Fitting an antibody to a carrier domain

How does an antibody grip a surface where oily side chains lie among charged and hydroxyl-bearing ones? Burying the oily groups is favorable, but a polar group stripped of water needs a new partner. That is the problem posed by a patch of helices and loops on our target, a carrier domain-containing protein.

The target sequence: MSTQTVTDTEAEVIAWLKENRDAQVEGIKEKNLIEERILDSMQFLDFIMFLGELVGRDVSTAITVDDLRTVDAIVNFVQVQR

The starting antibody Fv: VH: QVQLQESGPGLVKPSETLSLTCTVSGFTKFVFLYHWVRQAPGKGLEWLGVILFFGDIAYNTPFTSRLTISVDTSKNQFSLKLSSVTAADTAVYYCARRTPLGFQHWGQGTLVTVSS VL: EIVLTQSPDFQSVTPKEKVTITCRASQSDSTHLHWYQQKPDQSPKLLIKHTSILASGIPSRFSGSGSGTDFTLTINSLEAEDAATYYCQQRSNDRLTFGQGTKLEIK

Computed backbone of the complex, before any changes:
């Protein structure tokens, strides 16, 4: 698992968050996406579908709330599931 | 694997409150959206309401005055209370878990009959 | 509120025939329509997600298409086990709506 692959995954996650939120995403890597309600419930469903695309399979039975708390946790989940 | 099971009385008298519980097993975290759906005999599926991400509740408009949905995360359960029932509320009641891929997990359904 | 109207309500069908069921939404939301199959005395089963994607384990004879307000479920060579009631379902914000159902019976 290369540093380039981790960086590419992070960029895709951040790009998705920017595209799917109108609100400012400055400092998104420092935010708790759950506690700060960055996404609403339906946006989280769309986001989990997007993560499945990055992984290459349906991740809905593997992903947990803890996997969704931060950008770093999300990237780690994607890399582990690939 | 995720399993859902409805439980509660099968017979309820008119004007009383229908009360059901859905028990979720197979996961330790309450991650995805959980819904109540019902089906009157010989009729189609009718969506009642949902527990949203983080516990907010949304109800189908006709039911907003009579329906209460609640959750007990410590027991992995969520519940439905429908007050002032009539014969029109006789139905099979399903709990269902919605994922990004749709309603993949349904309970078996439980028939509740409203009768004197 | 979105209303989903299916057509037909009922159809008597012969094995091997192609069957088409339609679902029309009262408002446009082209990407979040799903199809469910329900056999007698069973819970509904997810059949097609997001208009056209087969759910896991669903035979390739099933297909879905559509956009805007008009959606179609197709069974390309009906089998006896496909006798069931079919529902379309769509979300609008945090609310869900099912179509009224289409019942298929074998002649």
């Amino acid at each position: 698992m290369s540093t380039q692959t981790v960086t590419d995954t992070e960029a895709e996650v951040i790009a998705w968050l920017k595209e799917n939120r109108d609100a400012q995403v400055e400092g998104i890597k420092e935010k708790n996406l759950i506690e700060e309600r960055i996404l609403d419930s339906m946006q989280f469903l769309d986001f989990i579908m997007f993560l499945g695309e990055l992984v290459g399979r349906d991740v809905s039975t593997a992903i947990t709330v803890d996997d969704l708390r931060t950008v770093d946790a999300i990237v780690n989940f994607v890399q582990v599931q690939r | 694997q995720v399993q859902l099971q409805e439980s509660g009385p099968g017979l309820v008298k008119p004007s009383e409150t229908l009360s059901l519980t859905c028990t979720v097993s197979g996961f330790t975290k309450f991650v995805f959206l959980y819904h109540w759906v019902r089906q009157a005999p010989g009729k189609g599926l009718e969506w009642l309401g949902v527990i949203l991400f983080f516990g907010d509740i949304a109800y189908n408009t006709p039911f907003t005055s009579r329906l209460t949905i609640s959750v007990d995360t410590s027991k992995n359960q969520f519940s439905l209370k429908l007050s002032s029932v009539t014969a029109a509320d006789t139905a099979v009641y399903y709990c269902a878990r919605r994922t990004p891929l749709g309603f993949q997990h349904w309970g078996q359904g439980t028939l509740v009959t409203v009768s004197s | 509120e979105i209303v989903l109207t299916q057509s037909p309500d009922f159809q008597s069908v012969t094995p091997k025939e192609k069957v088409t069921i339609t679902c029309r939404a009262s408002q446009s939301d082209s990407t979040h329509l799903h199809w469910y199959q329900q056999k007698p005395d069973q819970s509904p089963k997810l059949l097609i997600k997001h208009t056209s994607i087969l759910a896991s384990g669903i035979p390739s004879r099933f297909s879905g298409s559509g956009s805007g307000t008009d959606f179609t479920l197709t069974i390309n060579s009906l089998e006896a086990e496909d006798a069931a009631t079919y529902y379309c379902q769509q979300r609008s914000n945090d609310r869900l709506t099912f179509g009224q159902g289409t019942k298929l019976e074998i002649k």

Numbering runs sequentially along each chain, rather than by an antibody scheme. The structures, and the effect of every replacement, are inferred from computed predictions and have not been measured. The starting antibody, which has no reliably modelled position on the target, is our first running best.

Are heavy-chain p.Phe54Arg in CDR-H2 and p.Arg98Lys in CDR-H3 tolerated without loss of predicted affinity?

Prediction: No, affinity is lost. Neither this design nor its parent settles convincingly on the target, so contacts cannot tell us why. We keep the starting sequence.

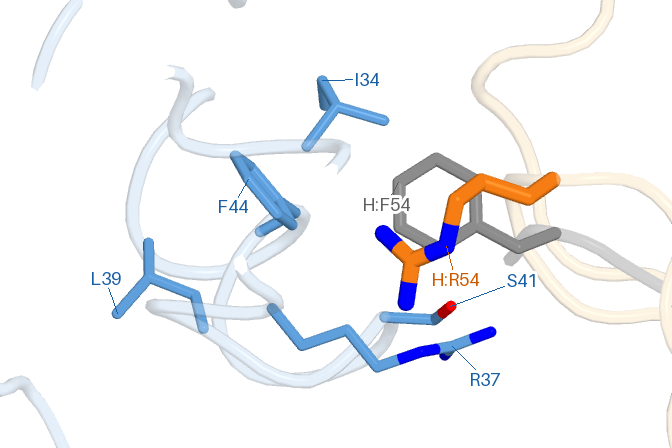
Heavy-chain p.Phe54Arg, with the old side chain gray, the new one orange, and target residues including Arg37, Ser41 and Phe44 blue. Throughout, dashed lines are the polar contacts of just the one model drawn; only those that persist from model to model count as bonds in the text.

Tell me plainly: do heavy-chain p.Leu33Phe in CDR-H1 and p.Arg98Gln help or harm modelled binding?

Prediction: They help, and this becomes the running best. The antibody now takes up a definite position, with its Phe33 against target Ser41, Met42 and Leu45, and its Gln98 grazing that leucine. An aromatic ring plausibly suits this largely oily helical face, though removing the arginine may also matter.

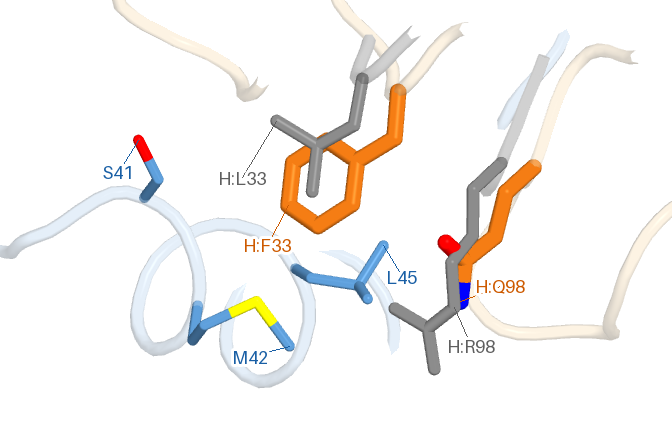
Heavy-chain p.Leu33Phe and p.Arg98Gln with target Ser41, Met42 and Leu45.

In which direction do heavy-chain p.Val31Leu in CDR-H1 and p.Pro100Leu in CDR-H3 push predicted binding?

Prediction: Downward. In the running best, which stays, the valine meets target Thr64 and Val65, and the proline meets target Leu45, Ile48 and Met49. With the leucines, the placement becomes uncertain. Both are still hydrophobic, so shape or loop geometry may be the trouble.

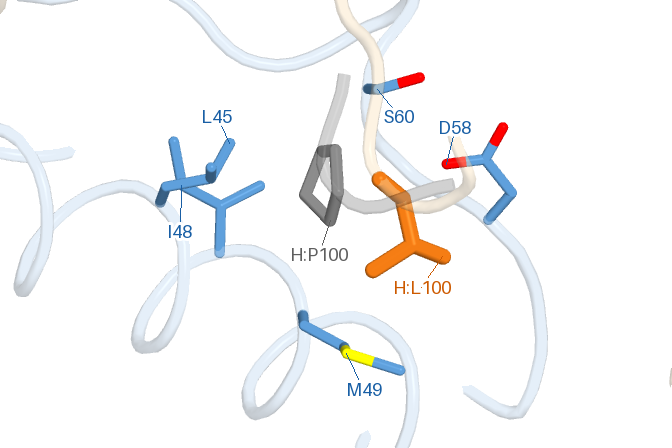
Heavy-chain p.Pro100Leu, laid onto the earlier design's pose, near target Leu45, Ile48 and Met49.

Is the design with heavy-chain p.Pro100Leu and p.Leu101Lys expected to hold the target as well as before?

Prediction: No, it holds less well and is set aside. The original heavy-chain Leu101 lies against target Asp58, where lysine could in principle form a salt bridge, but no dependable complex emerges. Leucine at heavy-chain 100 is again a suspect, though it is not tested alone.

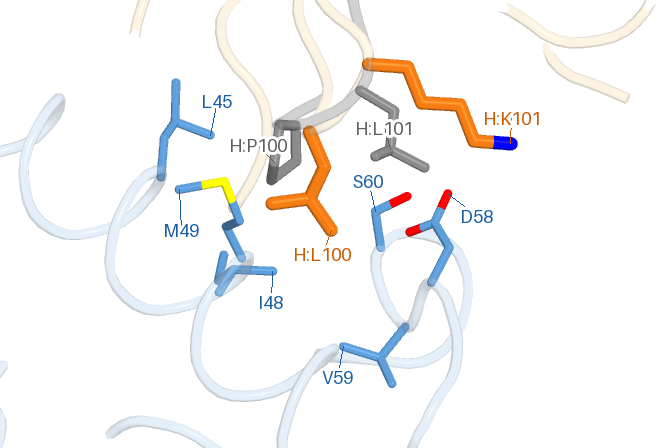
Heavy-chain p.Pro100Leu and p.Leu101Lys with target Ile48, Met49 and Asp58.

Can you tell me how computed binding shifts, if at all, with heavy-chain p.Val31Phe, p.Leu52Asp and p.Thr99Leu?

Prediction: It shifts sharply upward, and all three are carried forward. Heavy-chain Phe31 keeps the valine's contacts and also reaches target Ile63 and Leu68. In CDR-H2, Asp52 hydrogen-bonds to target Ser41, which leucine only rested against. In CDR-H3, Leu99 meets target Ser60 as threonine did. Broader packing and a partner for the Ser41 hydroxyl probably outweigh losses such as the hydrogen bond from heavy-chain Arg97 to the target's Ser60 backbone.

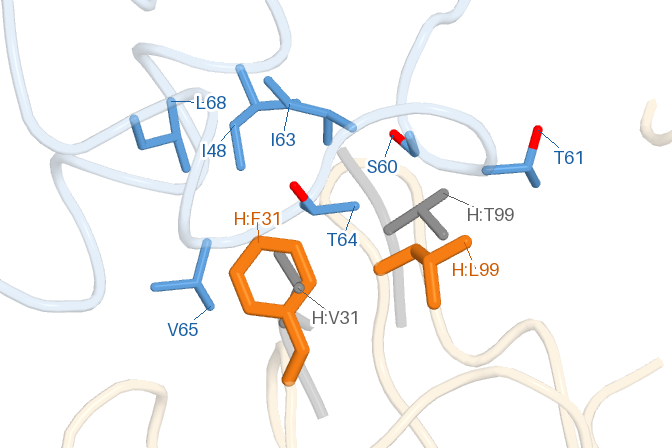
Heavy-chain p.Val31Phe and p.Thr99Leu with target Ser60, Ile63, Val65 and Leu68.

Does predicted affinity survive heavy-chain p.Phe32Ile together with light-chain p.His50Trp and p.Arg91Gln?

Prediction: No, affinity falls, and the running best stands. The light-chain replacements, in CDR-L2 and CDR-L3, still touch target Met49 and Met42 respectively. But in CDR-H1, isoleucine gives up the ring's contacts with target Leu45, Ile48 and Ser60, and neighboring Phe31 leaves target residues 63 to 65. Heavy-chain Phe32 may help seat the whole loop.

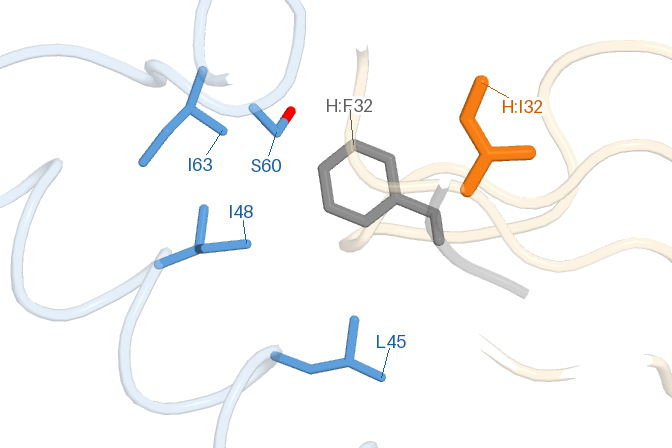
Heavy-chain p.Phe32Ile with target Leu45, Ile48, Ser60 and Ile63.

Plainly, do heavy-chain p.Phe32Leu and p.Leu99Gln help or harm predicted binding?

Prediction: They harm it, and neither is kept. The glutamine gains a hydrogen bond to target Ser60, but the new leucine only brushes the surface that phenylalanine covered, and heavy-chain Pro100 loses target Met49. The added bond apparently cannot pay for thinner packing.

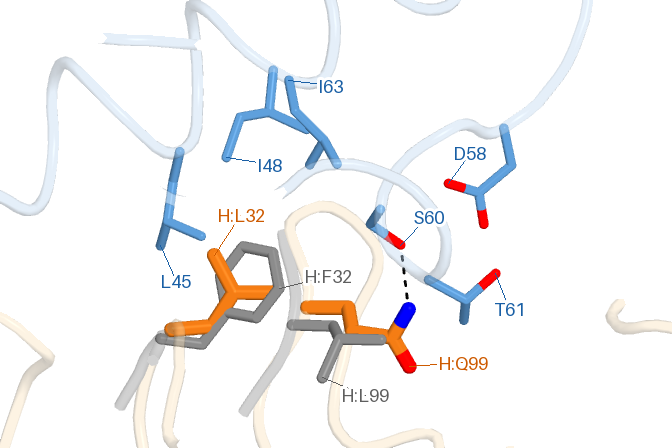
Heavy-chain p.Leu99Gln and p.Phe32Leu with target Leu45, Ile48 and Ser60.

Which way do heavy-chain p.Leu101Tyr and light-chain p.His32Tyr, in CDR-L1, move modelled binding?

Prediction: Upward, giving a new running best. Heavy-chain Tyr101 keeps the leucine's contact with target Met49 and extends to target Asp58. Light-chain Tyr32 also reaches Met49, whereas histidine had no consistent partner. Methionine packs well against aromatic rings, so either tyrosine, or both, could account for the gain.

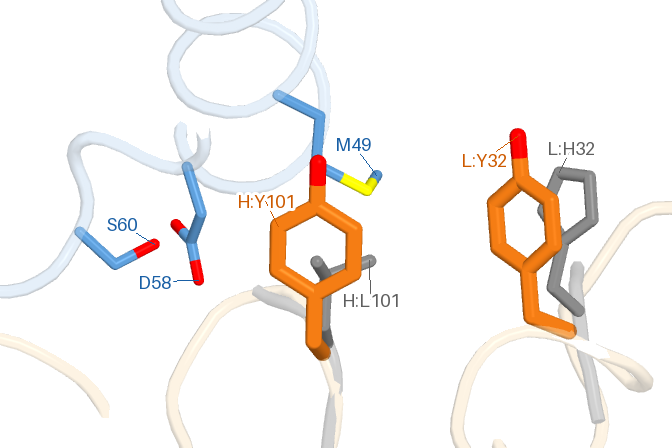
Heavy-chain p.Leu101Tyr and light-chain p.His32Tyr with target Met49, Asp58 and Ser60.

With heavy-chain p.Phe31Tyr and p.Leu99Asp, does the modelled antibody hold on as well as before?

Prediction: No, its hold weakens, and we drop both. The tyrosine fails to keep phenylalanine's place on target Ile63, Thr64, Val65 and Leu68, perhaps because its hydroxyl is costly to bury. The aspartate trades packing against target Ser60 for a position near target Asp58, where like charges should repel.

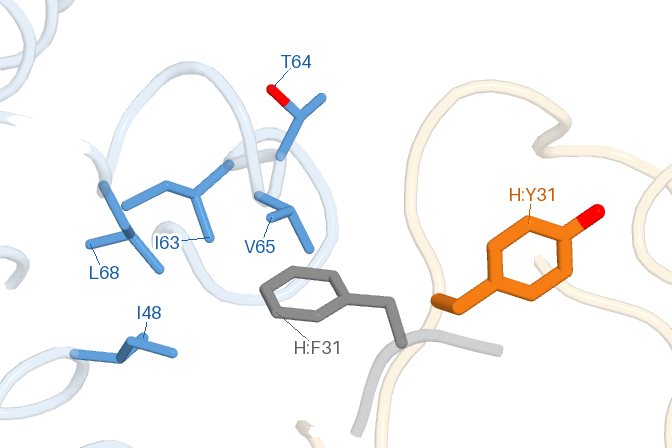
Heavy-chain p.Phe31Tyr with target Ile63, Thr64, Val65 and Leu68.

How, if at all, does predicted binding shift with heavy-chain p.Phe31Tyr and p.Phe54Asp?

Prediction: It shifts steeply downward, and the running best remains. There, heavy-chain Phe54 lies against target Ile34, Arg37, Asp40, Ser41 and Phe44; the new design has no trustworthy placement. Losing that ring and bringing an acid toward target Asp40 may compound any cost of the tyrosine.

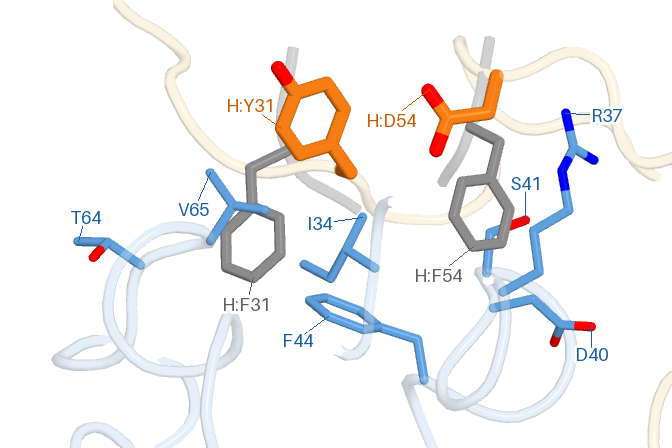
Heavy-chain p.Phe54Asp and p.Phe31Tyr with target Arg37, Asp40, Phe44 and Val65.

Are heavy-chain p.Phe54Asp and p.Tyr101Phe, with light-chain p.Arg91Ser, tolerated at no cost in computed affinity?

Prediction: No, much affinity is lost, and the design is discarded. Again the complex is too uncertain to read. Besides the ring at heavy-chain 54, it removes the light-chain arginine that touches target Met42 and forms a salt bridge with target Asp46. We cannot divide the blame.

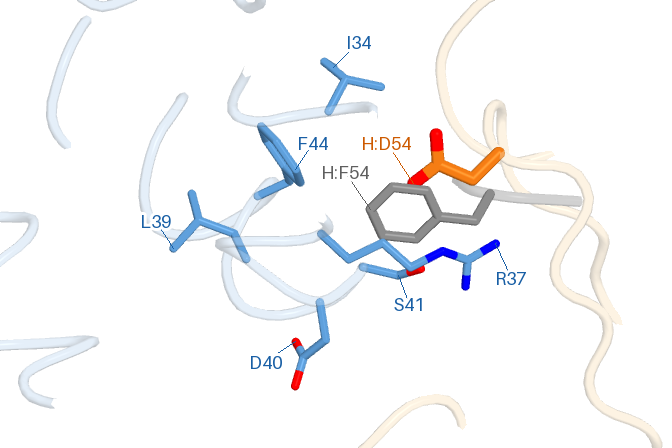
Heavy-chain p.Phe54Asp with target Arg37, Asp40, Ser41 and Phe44.

Tell me simply: do heavy-chain p.Pro100Ala and light-chain p.Asp29Val help or harm expected binding?

Prediction: They help, and both join the running best. Alanine covers less than proline, keeping target Ile48, but its backbone hydrogen-bonds to target Ser60. Unlike proline, it has an amide hydrogen and allows more flexibility, either of which might enable that bond. Heavy-chain Phe32 also gains target Ile63. Light-chain position 29, in CDR-L1, has no lasting contact before or after, so contacts do not explain any part it plays.

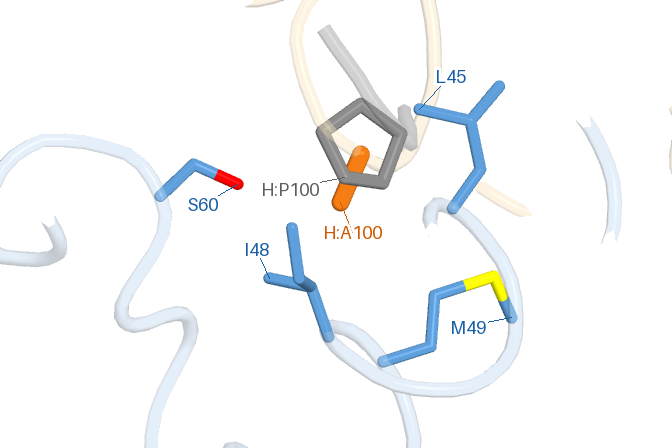
Heavy-chain p.Pro100Ala with target Leu45, Ile48, Met49 and Ser60.

In which direction do heavy-chain p.Ala100Pro and p.Tyr101Phe, plus light-chain p.Arg91Ser, push computed binding?

Prediction: Far downward, so none is kept. Proline forfeits the backbone bond to target Ser60, phenylalanine moves from target Asp58 toward Leu45 and Asp46, and serine cannot replace the salt bridge to Asp46. Considerable packing remains, suggesting that these polar partnerships matter.

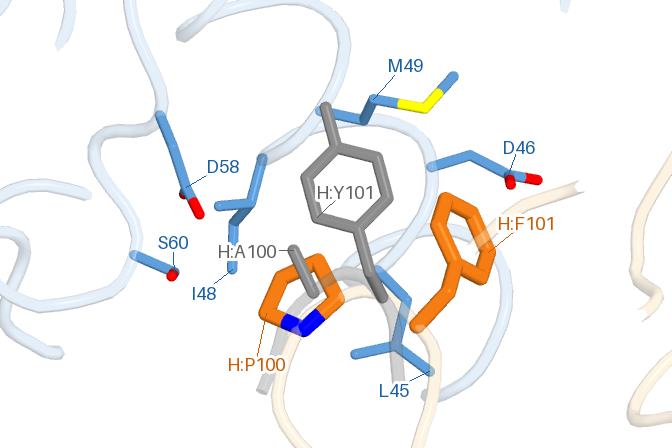
Heavy-chain p.Ala100Pro and p.Tyr101Phe with target Leu45, Met49, Asp58 and Ser60.

Is the design with heavy-chain p.Phe32Asn and p.Tyr101Phe and light-chain p.Arg91Ser predicted to hold on as well as the running best?

Prediction: No, far less well, and we leave it behind. The asparagine loses the ring's hold on target Leu45, Ile48, Ser60 and Ile63, and heavy-chain Phe31 again slips off target residues 63 to 65. Contact with target Asp58 at heavy-chain 101 and the bridge to target Asp46 also go. A new salt bridge from heavy-chain Lys29 to target Asp66 evidently cannot compensate.

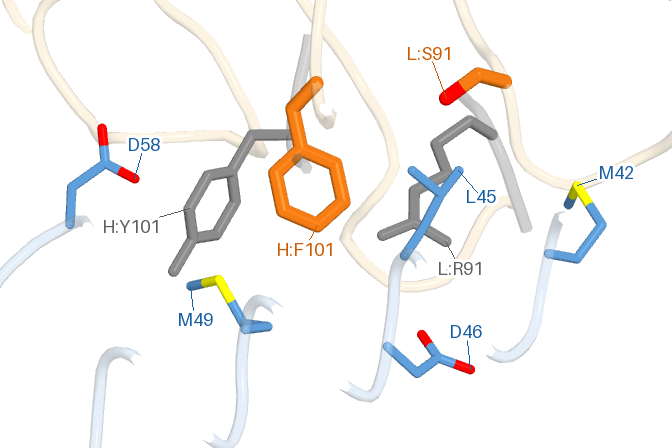
Heavy-chain p.Tyr101Phe and light-chain p.Arg91Ser with target Met42, Asp46 and Met49.

Could you say how modelled binding shifts, if at all, with heavy-chain p.Phe53Ile and p.Gln98Arg and light-chain p.Asn93Ser?

Prediction: It shifts a long way down, leaving the running best unchanged. In CDR-H2, the isoleucine touches target Phe44 and Val65 but loses the backbone hydrogen bond to target Ser41, while heavy-chain Phe31 loses much of its patch. The other two positions only skim the target before and after. That points toward position 53, although indirect effects of heavy-chain Arg98 remain possible.

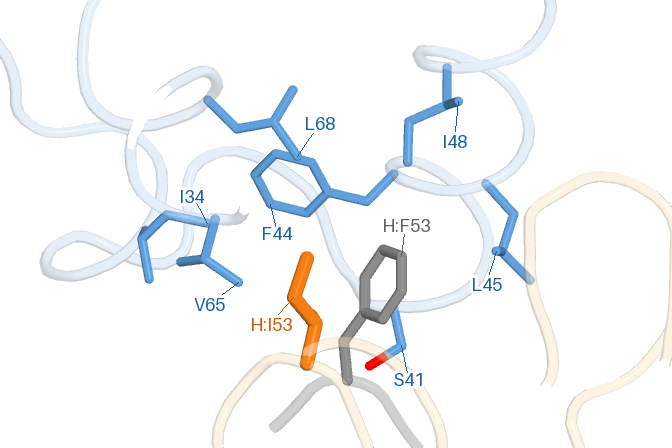
Heavy-chain p.Phe53Ile with target Ser41, Phe44 and Val65.

Can the antibody take heavy-chain p.Lys29Arg, p.Phe53Met and p.Tyr101Arg without losing predicted affinity?

Prediction: No, the loss is large, and none carries forward. Heavy-chain position 29 stays unengaged. The methionine still meets target Ser41 and Phe44, without the backbone bond, and heavy-chain Arg101 keeps target Met49 but forms no bridge to Asp58. Light-chain Arg91 also loses target Leu45 and Asp46, perhaps displaced by the added positive charge.

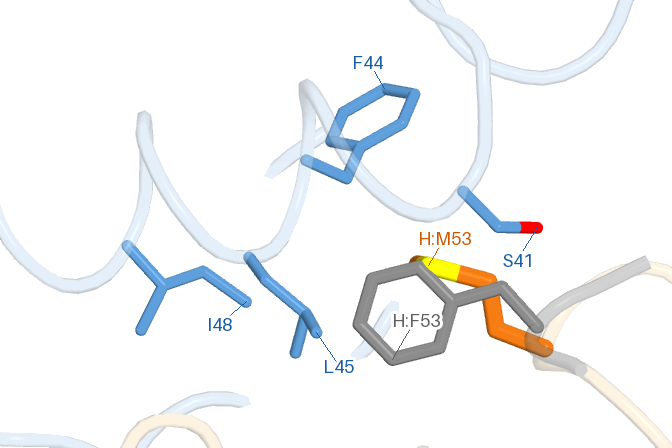
Heavy-chain p.Phe53Met with target Ser41, Phe44, Leu45 and Ile48.

Tell me plainly: do heavy-chain p.Phe33Asp and p.Phe54Thr help or harm predicted binding?

Prediction: They harm it greatly, and neither is kept. In the running best, the two rings cover target Arg37, Asp40, Ser41, Phe44 and Leu45 between them, and without them no credible complex forms. Small polar side chains are probably poor substitutes on this surface.

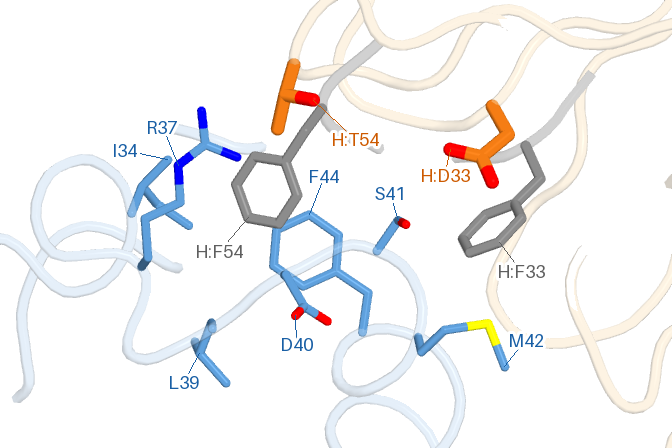
Heavy-chain p.Phe54Thr and p.Phe33Asp with target Arg37, Asp40, Ser41 and Phe44.

In which direction do heavy-chain p.Phe53Leu and p.Tyr101Asn push computed binding?

Prediction: Downward, and the running best holds. Leucine preserves packing with target Ser41 and Phe44 but not the backbone bond, and asparagine keeps target Met49 but not Asp58. The bridge to target Asp46 survives, which may explain why the loss is smaller than in the design with methionine and arginine at these positions.

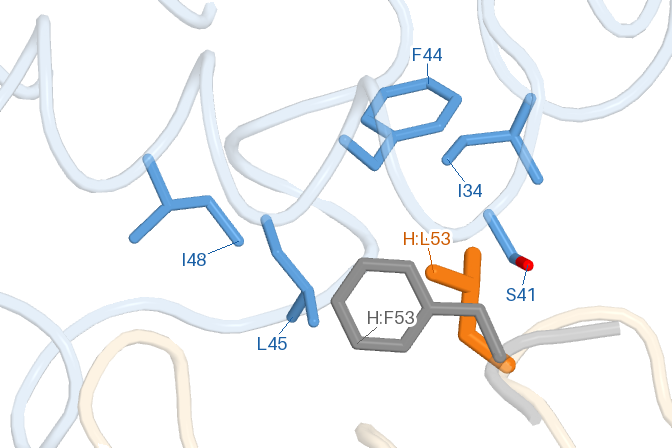
Heavy-chain p.Phe53Leu with target Ile34, Ser41 and Phe44.

The overall best design carries heavy-chain p.Val31Phe, p.Leu33Phe, p.Leu52Asp, p.Arg98Gln, p.Thr99Leu, p.Pro100Ala and p.Leu101Tyr, with light-chain p.Asp29Val and p.His32Tyr. It is predicted to bind far better than the start, through a confidently modelled interface.

Its sequence: VH: QVQLQESGPGLVKPSETLSLTCTVSGFTKFFFFYHWVRQAPGKGLEWLGVIDFFGDIAYNTPFTSRLTISVDTSKNQFSLKLSSVTAADTAVYYCARQLAYGFQHWGQGTLVTVSS VL: EIVLTQSPDFQSVTPKEKVTITCRASQSVSTYLHWYQQKPDQSPKLLIKHTSILASGIPSRFSGSGSGTDFTLTINSLEAEDAATYYCQQRSNDRLTFGQGTKLEIK

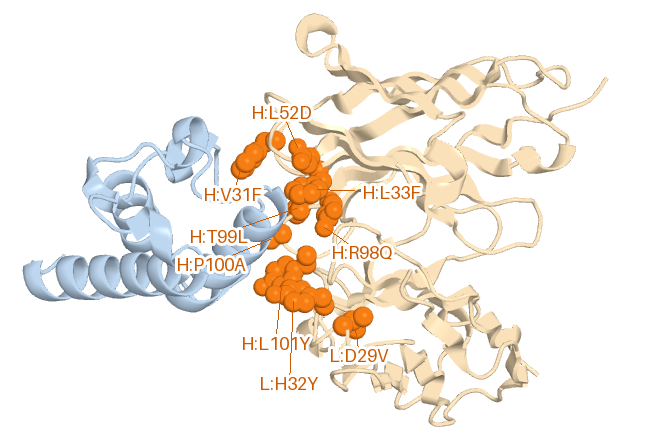
The whole final complex, target pale blue and antibody pale orange, with side chains that differ from the start as orange spheres.

What, then, does this target want? Although replacements always come in groups here, the predictions favor phenylalanines at heavy-chain 31, 32, 33, 53 and 54, covering the target's Phe44, Leu45 and Ile48 and its patch from Ile63 to Leu68. They favor tyrosines at heavy-chain 101 and light-chain 32 around target Met49, and leucine and alanine at heavy-chain 99 and 100 beside target Ser60.

They also favor partners for the polar groups: heavy-chain Asp52 for target Ser41, and light-chain Arg91 for target Asp46. Heavy-chain Asp56 and light-chain Lys49 bridge to target Arg37 and Asp58 respectively, though no design varies them. The predictions argue against trading the phenylalanines for aliphatic or polar residues, even tyrosine at heavy-chain 31, against acids at heavy-chain 54 or 99 near the target's own acids, and against giving up the salt bridge to target Asp46.